Client: Which surface of the Schistosoma japonicum dynein light chain does this 68-residue minibinder cover?

The target sequence: MLALFSRREKEELKRDKEGKVSTLPLDIQIIAATMSKAKQYNICCKFKELLDKTSRTGDEVRAVANDLKAFLDSEYGRVWQVIILTGSYWMNFSHEPFLSMQFKYSNYVCLLWRTPSS

The starting binder: MEHYFRVRIPEGASVEEAKEAFKEVRDAFENSESTRDIEILRMEPHILGREGNDVYAELRILIRVLEQ

Co-folded model of the target and the binder:
């Protein structure tokens, strides 16, 4: 399967390489990503916003995953999947999707990726 | 489109903690609106090792993305 960047995604990647400043919150650790730094920043900030409003119960964390998926589908196109696990899980794709990211925040690990809709 | 994942549980897990970790992973992949567009084709626990009462294990997961 060939993964294709859109024109705007290619321009975002070029900007990142040209030194446009975009900083992540200090308490987020990117484990892996196949998307622009700007997109990584926006997604991680949205995740933190959603999670920090909760008491972090299981049901609330599940709701964060659902709300983050809705944000991603709206902002970046369908279809995104979002997994949040509590604890020091380690996840690895055997073949990484075109648009994906895995990151840690607090005691959570988040994995998200997009597949094109048909 | 199919994707293959390895999900290693937190280190130092007892047998009971490993069972609970496997359940959390299954629930996250199967029972959430955030993953409603995937189908689990295979989910197999693999014991990687054991040290005392600790179990080192991972789930090996094959999914298919459902077409809209």
């Amino acid at each position: 399967m060939l993964a294709l960047f859109s024109r705007r995604e290619k321009e975002e990647l070029k900007r990142d390489k040209e030194g446009k400043v975009s900083t992540l919150p200090l308490d987020i650790q990117i484990i892996a990503a196949t998307m622009s730094k700007a997109k990584q920043y926006n997604i991680c900030c949205k995740f933190k916003e959603l999670l920090d409003k909760t008491s972090r119960t299981g049901d609330e964390v599940r709701a964060v995953a659902n709300d983050l998926k809705a944000f991603l589908d709206s902002e970046y196109g369908r279809v995104w999947q979002v997994i949040i696990l509590t604890g020091s899980y380690w996840m690895n794709f055997s073949h990484e999707p075109f648009l994906s990211m895995q990151f840690k925040y607090s005691n959570y690990v988040c994995l998200l990726w997009r597949t094109p809709s048909s | 489109m199919e994707h293959y994942f390895r999900v290693r549980i937190p280190e130092g897990a007892s047998v009971e903690e490993a069972k609970e970790a496997f359940k959390e992973v299954r629930d996250a992949f199967e029972n959430s609106e955030s993953t409603r567009d995937i189908e689990i084709l295979r989910m197999e626990p693999h014991i990687l090792g054991r040290e005392g009462n600790d179990v080192y294990a991972e789930l090996r997961i094959l999914i298919r993305v459902l077409e809209q």

Consultant: It covers a sheet and a neighboring helix. The binder's first strand pairs with the target's edge strand, Trp90 to Ser94, while its helix lies across target Ile83, Leu85 and Tyr89 and reaches Asn66 and Lys69. All structures and mutation effects here are inferred by computation, not measured.

Client: What happens with Glu24→Phe and Phe29→Leu in the binder?

Consultant: The calculation strongly disfavors them. Glu24 hydrogen-bonds to target Tyr89 and the Thr86 backbone, which phenylalanine's ring cannot do. Leu29 still meets target Ile83 and adds Trp113, but the binder moves and its Tyr4 unpairs from target Ser94.

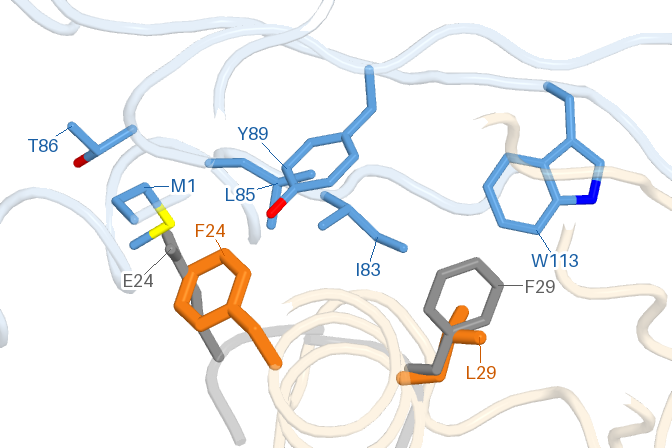
Glu24→Phe and Phe29→Leu near target Ile83, Thr86 and Tyr89, with old side chains gray, new ones orange and target residues blue. Dashes in these pictures mark polar contacts in a single prediction; a bond that most other predictions lack is treated as absent in the text.

Client: And Phe5→Leu, Phe29→Tyr and Asp37→Ile?

Consultant: Predicted binding is far weaker, with no reliable placement of the binder. The mutations shrink a ring lying against target Phe93, Leu111 and Trp113, add a hydroxyl beside Ile83, and remove the charge paired with Lys69. Any could contribute.

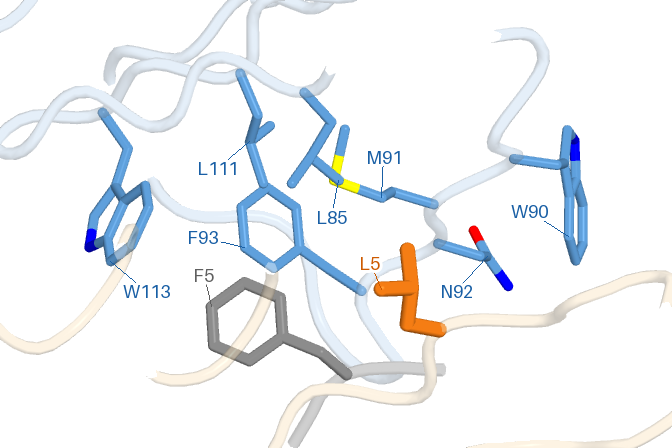
Phe5→Leu, overlaid on the earlier pose, near target Phe93, Leu111 and Trp113.

Client: What about Ser32→Arg with Ile38→Gln?

Consultant: That variant is disfavored. Ser32 hydrogen-bonds to target Asn66, whereas the much longer arginine finds no lasting partner. Gln38 touches target Gln81 just as isoleucine does, so the clearer change is at 32.

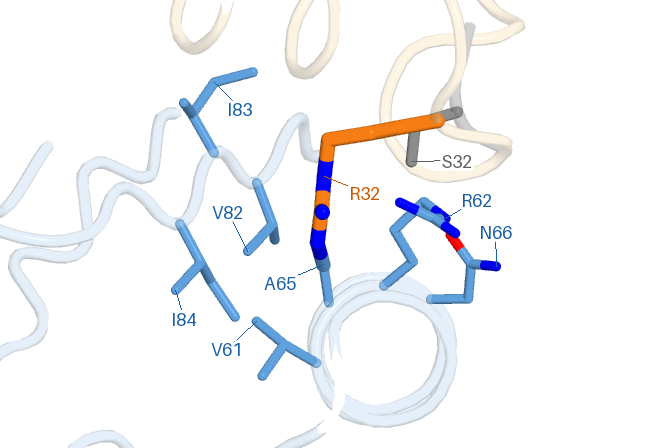
Ser32→Arg near target Arg62, Ala65 and Asn66.

Client: How do Val25→Ser, Val65→Ala and Glu67→Lys fare?

Consultant: They are heavily disfavored, and the binder's position becomes uncertain. Val25 rests against target Leu85 and Tyr89, and Val65 against Thr115, so smaller residues plausibly sacrifice nonpolar contact. Glu67 only grazes target Ser118.

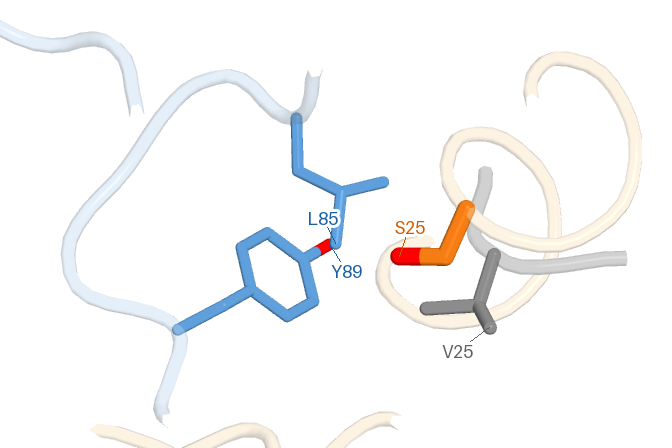
Val25→Ser, overlaid on the earlier pose, beside target Leu85 and Tyr89.

Client: And Arg6→Lys with Val7→Asn?

Consultant: This variant is predicted to bind more tightly and becomes the working design. The binder's strand slides by two residues. Position 6 switches its backbone pairing from target Asn92 to Trp90, and position 7 moves from Met91 to Tyr89. Binder Glu2 now pairs with target Ser94, and Tyr4 with Asn92, while His3 takes Phe5's place against Phe93 and Trp113. The new alignment may explain the gain, though neither mutation can be credited alone.

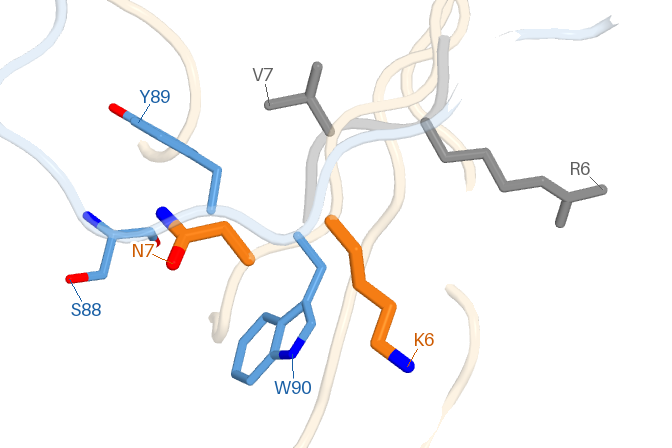
Arg6→Lys and Val7→Asn near target Tyr89 and Trp90, with the old binder overlaid on the new pose.

Client: From there, what about His3→Phe, Phe5→Val and Thr35→Gln?

Consultant: Binding is predicted to weaken sharply. Phe3 adds target Leu111 to histidine's contacts, but Val5 gives up Leu111, meeting Tyr89 and Met91. Gln35 leaves target Ile83 for Asn66, and binder Ala28 also loses Ile83. Thinner coverage of the nonpolar sheet may be the cost.

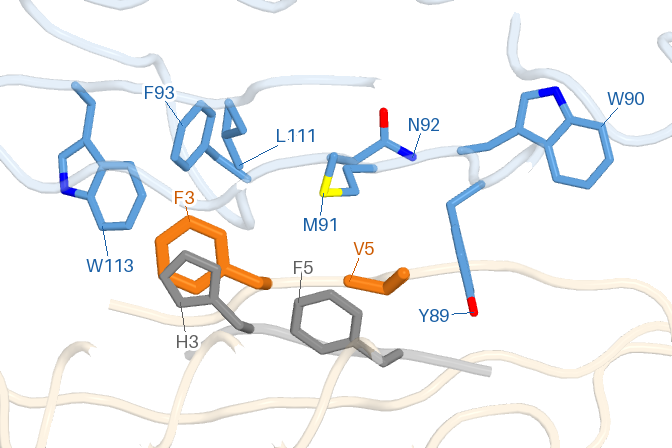
His3→Phe and Phe5→Val near target Met91, Phe93, Leu111 and Trp113.

Client: Suppose Phe5→Val comes with Tyr4→Ser?

Consultant: The calculation disfavors that by a wide margin. The strand slips back, with Ser4 pairing to target Ser94 instead of Asn92, and Val5 touching Phe93 instead of Met91 and Leu111. The two rings may help hold the newer alignment.

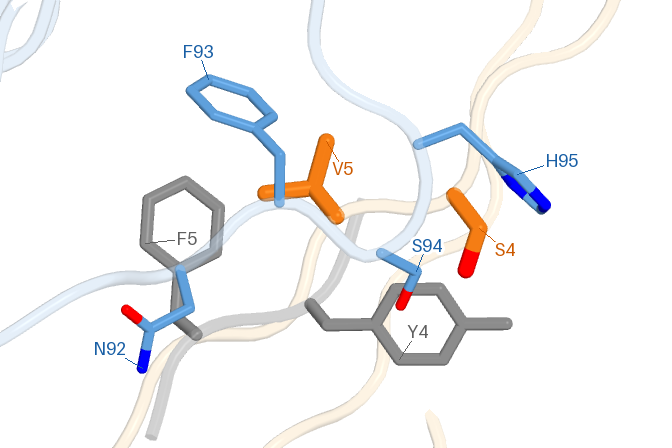
Tyr4→Ser and Phe5→Val along target Asn92 to His95, with the old binder overlaid on the new pose.

Client: What do Phe29→Tyr, Arg36→Asp and Ile63→Val do?

Consultant: They give much weaker predicted binding. Tyr29 keeps target Ile83 but loses Trp113, as does the shorter Val63. Asp36 removes a like-charge pairing with target Lys69, but also forfeits arginine's hydrogen bond to Asn66.

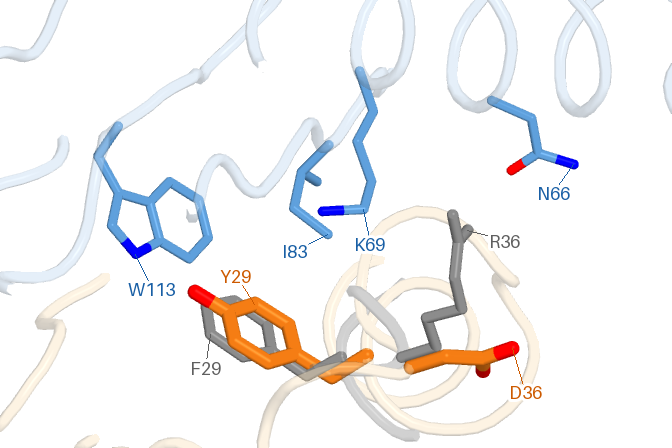
Phe29→Tyr and Arg36→Asp near target Asn66, Lys69, Ile83 and Trp113.

Client: And Tyr4→Glu, Phe5→Asn and Phe29→Ile?

Consultant: These are strongly disfavored, leaving no dependable model of the complex. Polar groups replace the rings lying along target Asn92 to Ser94 and against Met91 and Leu111, probably a poor match for that largely nonpolar area. The ring touching target Ile83 and Trp113 goes too.

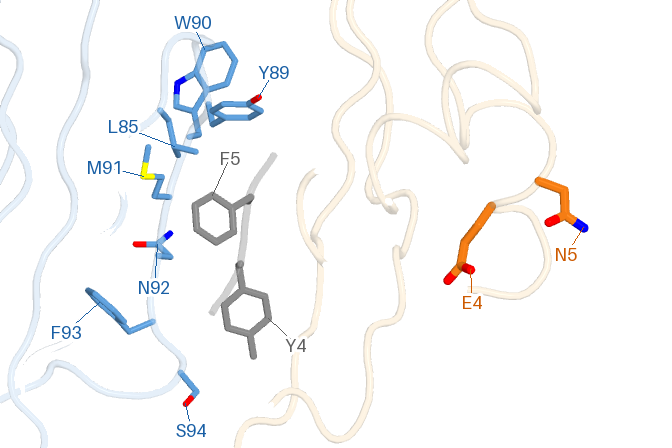
Tyr4→Glu and Phe5→Asn, overlaid on the earlier pose, along target Tyr89 to Ser94.

Client: How about Thr35→Gln with Val65→Pro?

Consultant: The pair is predicted to bind far more weakly. Gln35 leaves target Ile83 without finding another partner, and neighboring Ser34 loses its hydrogen bonds to target Val82. Pro65 keeps valine's contact with target Thr115, so the visible damage centers on the end of the binder's helix.

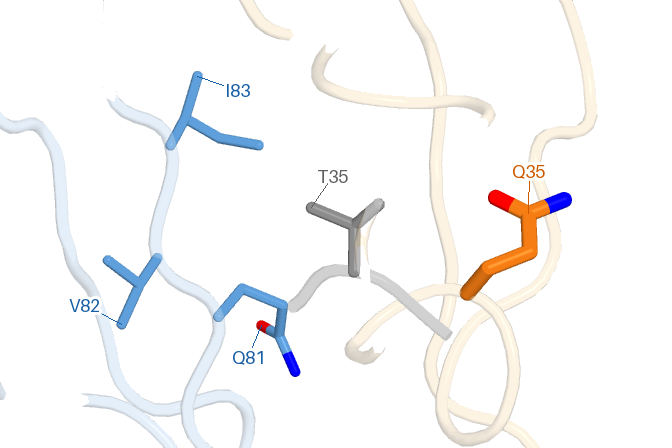
Thr35→Gln near target Gln81, Val82 and Ile83.

Client: What of Tyr4→Leu and Glu24→Tyr?

Consultant: Predicted binding falls steeply, and no trustworthy arrangement emerges. Leucine removes the ring along the target's edge strand. Glu24 hydrogen-bonds to target Thr86, Gly87 and Tyr89, a network that a bulky tyrosine is unlikely to reproduce.

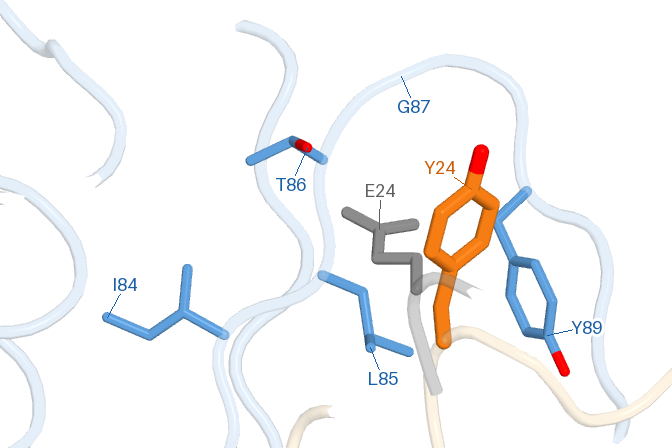
Glu24→Tyr near target Thr86, Gly87 and Tyr89.

Client: And His3→Phe with Tyr56→Ile?

Consultant: The calculation disfavors them. Phe3 again adds target Leu111 to Phe93 and Trp113, while position 56 has no lasting target contact either way. Binder Arg36 loses its bond to target Asn66, but other contacts form, so the interface offers no clear explanation.

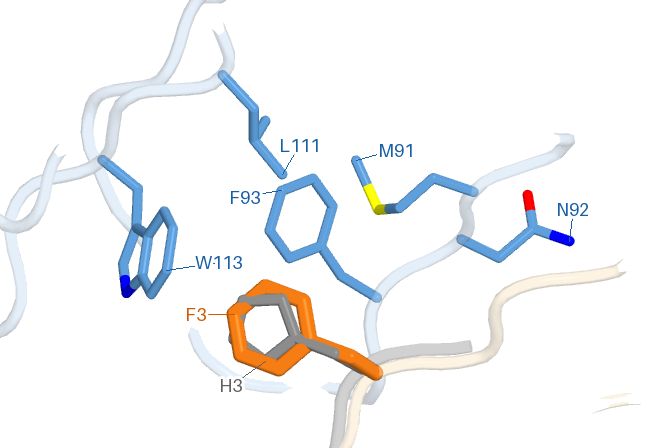
His3→Phe near target Phe93, Leu111 and Trp113.

Client: What about His3→Phe, Ser32→Ala and Thr35→Gln?

Consultant: That combination is favored and becomes the working design. Phe3 fits against target Phe93, Leu111 and Trp113, a patch suited to a nonpolar ring. Ala32 brushes target Gln81 to Ile83, where serine has lost steady contact. Gln35 trades target Ile83 for Asn66 and Lys69, and binder Asn31 gains contact with Arg62 and a hydrogen bond to Asn66. Phe3 and Gln35 also appear in disfavored variants, so context seems to matter, and Ala32's share is not isolated.

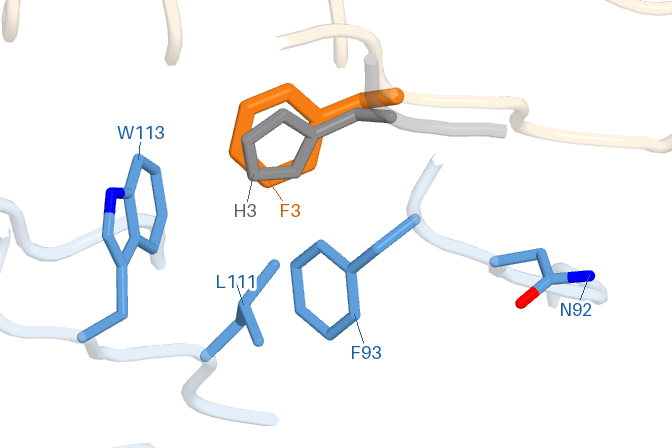
His3→Phe beside target Asn92, Phe93, Leu111 and Trp113.

Client: Then Met1→Val and Phe22→Ser?

Consultant: Much weaker binding is predicted. Methionine reaches target Phe93, Pro97 and Trp113, while the shorter valine only skims Ser94 and Thr115. Ser22 loses phenylalanine's contact with target Tyr89. Nonpolar contact thus shrinks at both ends of the paired strand.

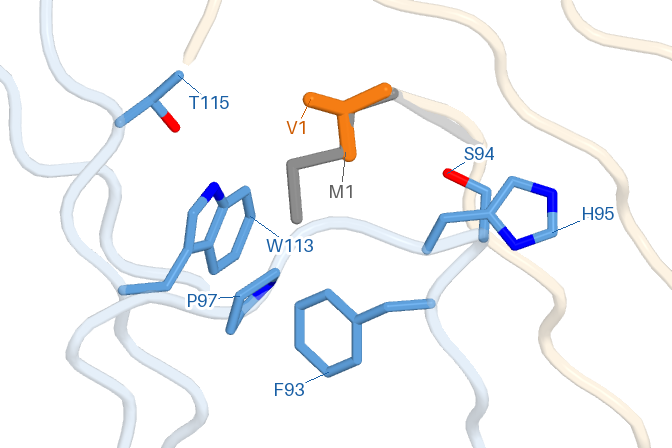
Met1→Val near target Phe93, Pro97 and Trp113.

Client: How does Phe29→Met do with Val65→Pro?

Consultant: The prediction is essentially unchanged, so the working design stays. Met29 retains target Ile83 but not Trp113. Pro65 retains target Thr115 and exchanges Val79 for Ser117. Both remain nonpolar, which may be enough here.

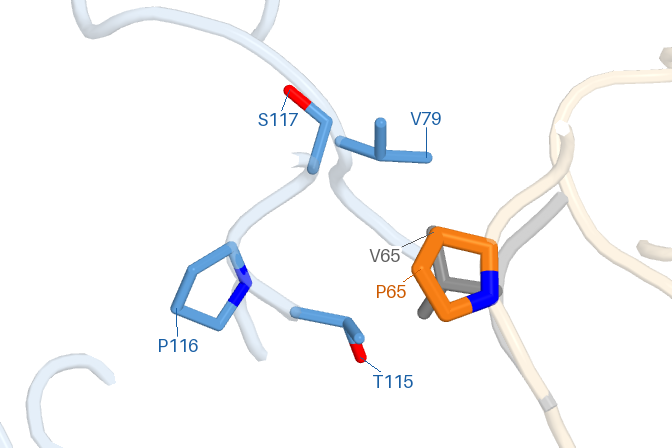
Val65→Pro near target Val79, Thr115 and Ser117.

Client: And Tyr4→Ser, Phe5→Val and Val65→Pro?

Consultant: This variant is strongly disfavored. Ser4 keeps its backbone pairing with target Asn92 but loses tyrosine's packing along Asn92 to Ser94. Val5 loses target Leu85, and Pro65 loses Val79. Since proline is tolerated alongside Met29, the missing rings are the likelier cause.

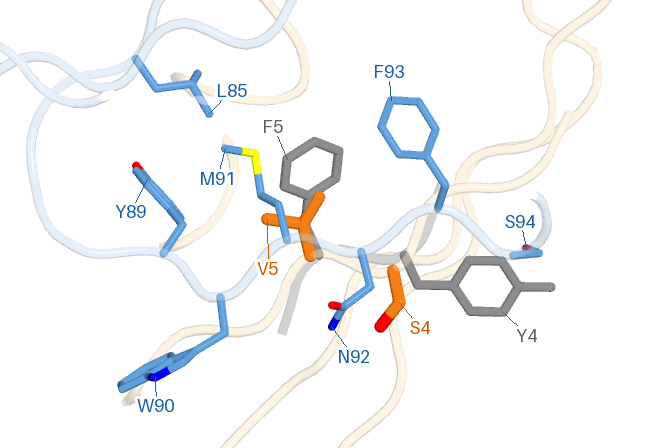
Tyr4→Ser and Phe5→Val near target Leu85, Tyr89, Met91 and Asn92.

Client: Which design comes out best overall?

Consultant: The one carrying His3→Phe, Arg6→Lys, Val7→Asn, Ser32→Ala and Thr35→Gln. It is predicted to bind far more tightly than the start, with a confidently modelled interface.

Its sequence: MEFYFKNRIPEGASVEEAKEAFKEVRDAFENAESQRDIEILRMEPHILGREGNDVYAELRILIRVLEQ

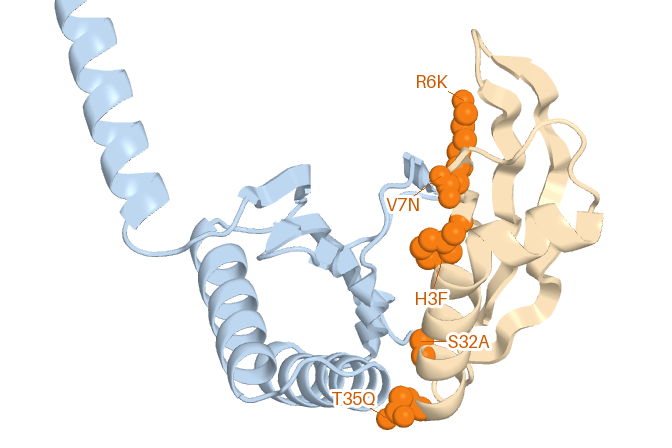
The final complex, with the target pale blue, the binder pale orange and side chains that differ from the start as orange spheres.

Client: So what does this target want from a binder?

Consultant: The predictions favor a strand whose positions 2, 4 and 6 pair with target Ser94, Asn92 and Trp90. Large side chains accompany that pairing: binder Met1 and Phe3 against target Phe93 and Trp113, Tyr4 along the edge, and Phe5 against Leu85, Tyr89 and Met91.

On the binder's helix, they favor nonpolar residues at 22, 25 and 29 over target Tyr89, Leu85 and Ile83, with Glu24 hydrogen-bonding to the Thr86 loop. A small residue at 32, polar Asn31 and Gln35, and acidic Asp37 suit the region by target Asn66 and Lys69.

They argue against replacing the rings at 4 and 5, putting an aromatic at 24 or arginine at 32, and trimming the nonpolar contacts. Every variant combines mutations, so these preferences for individual positions remain inferences.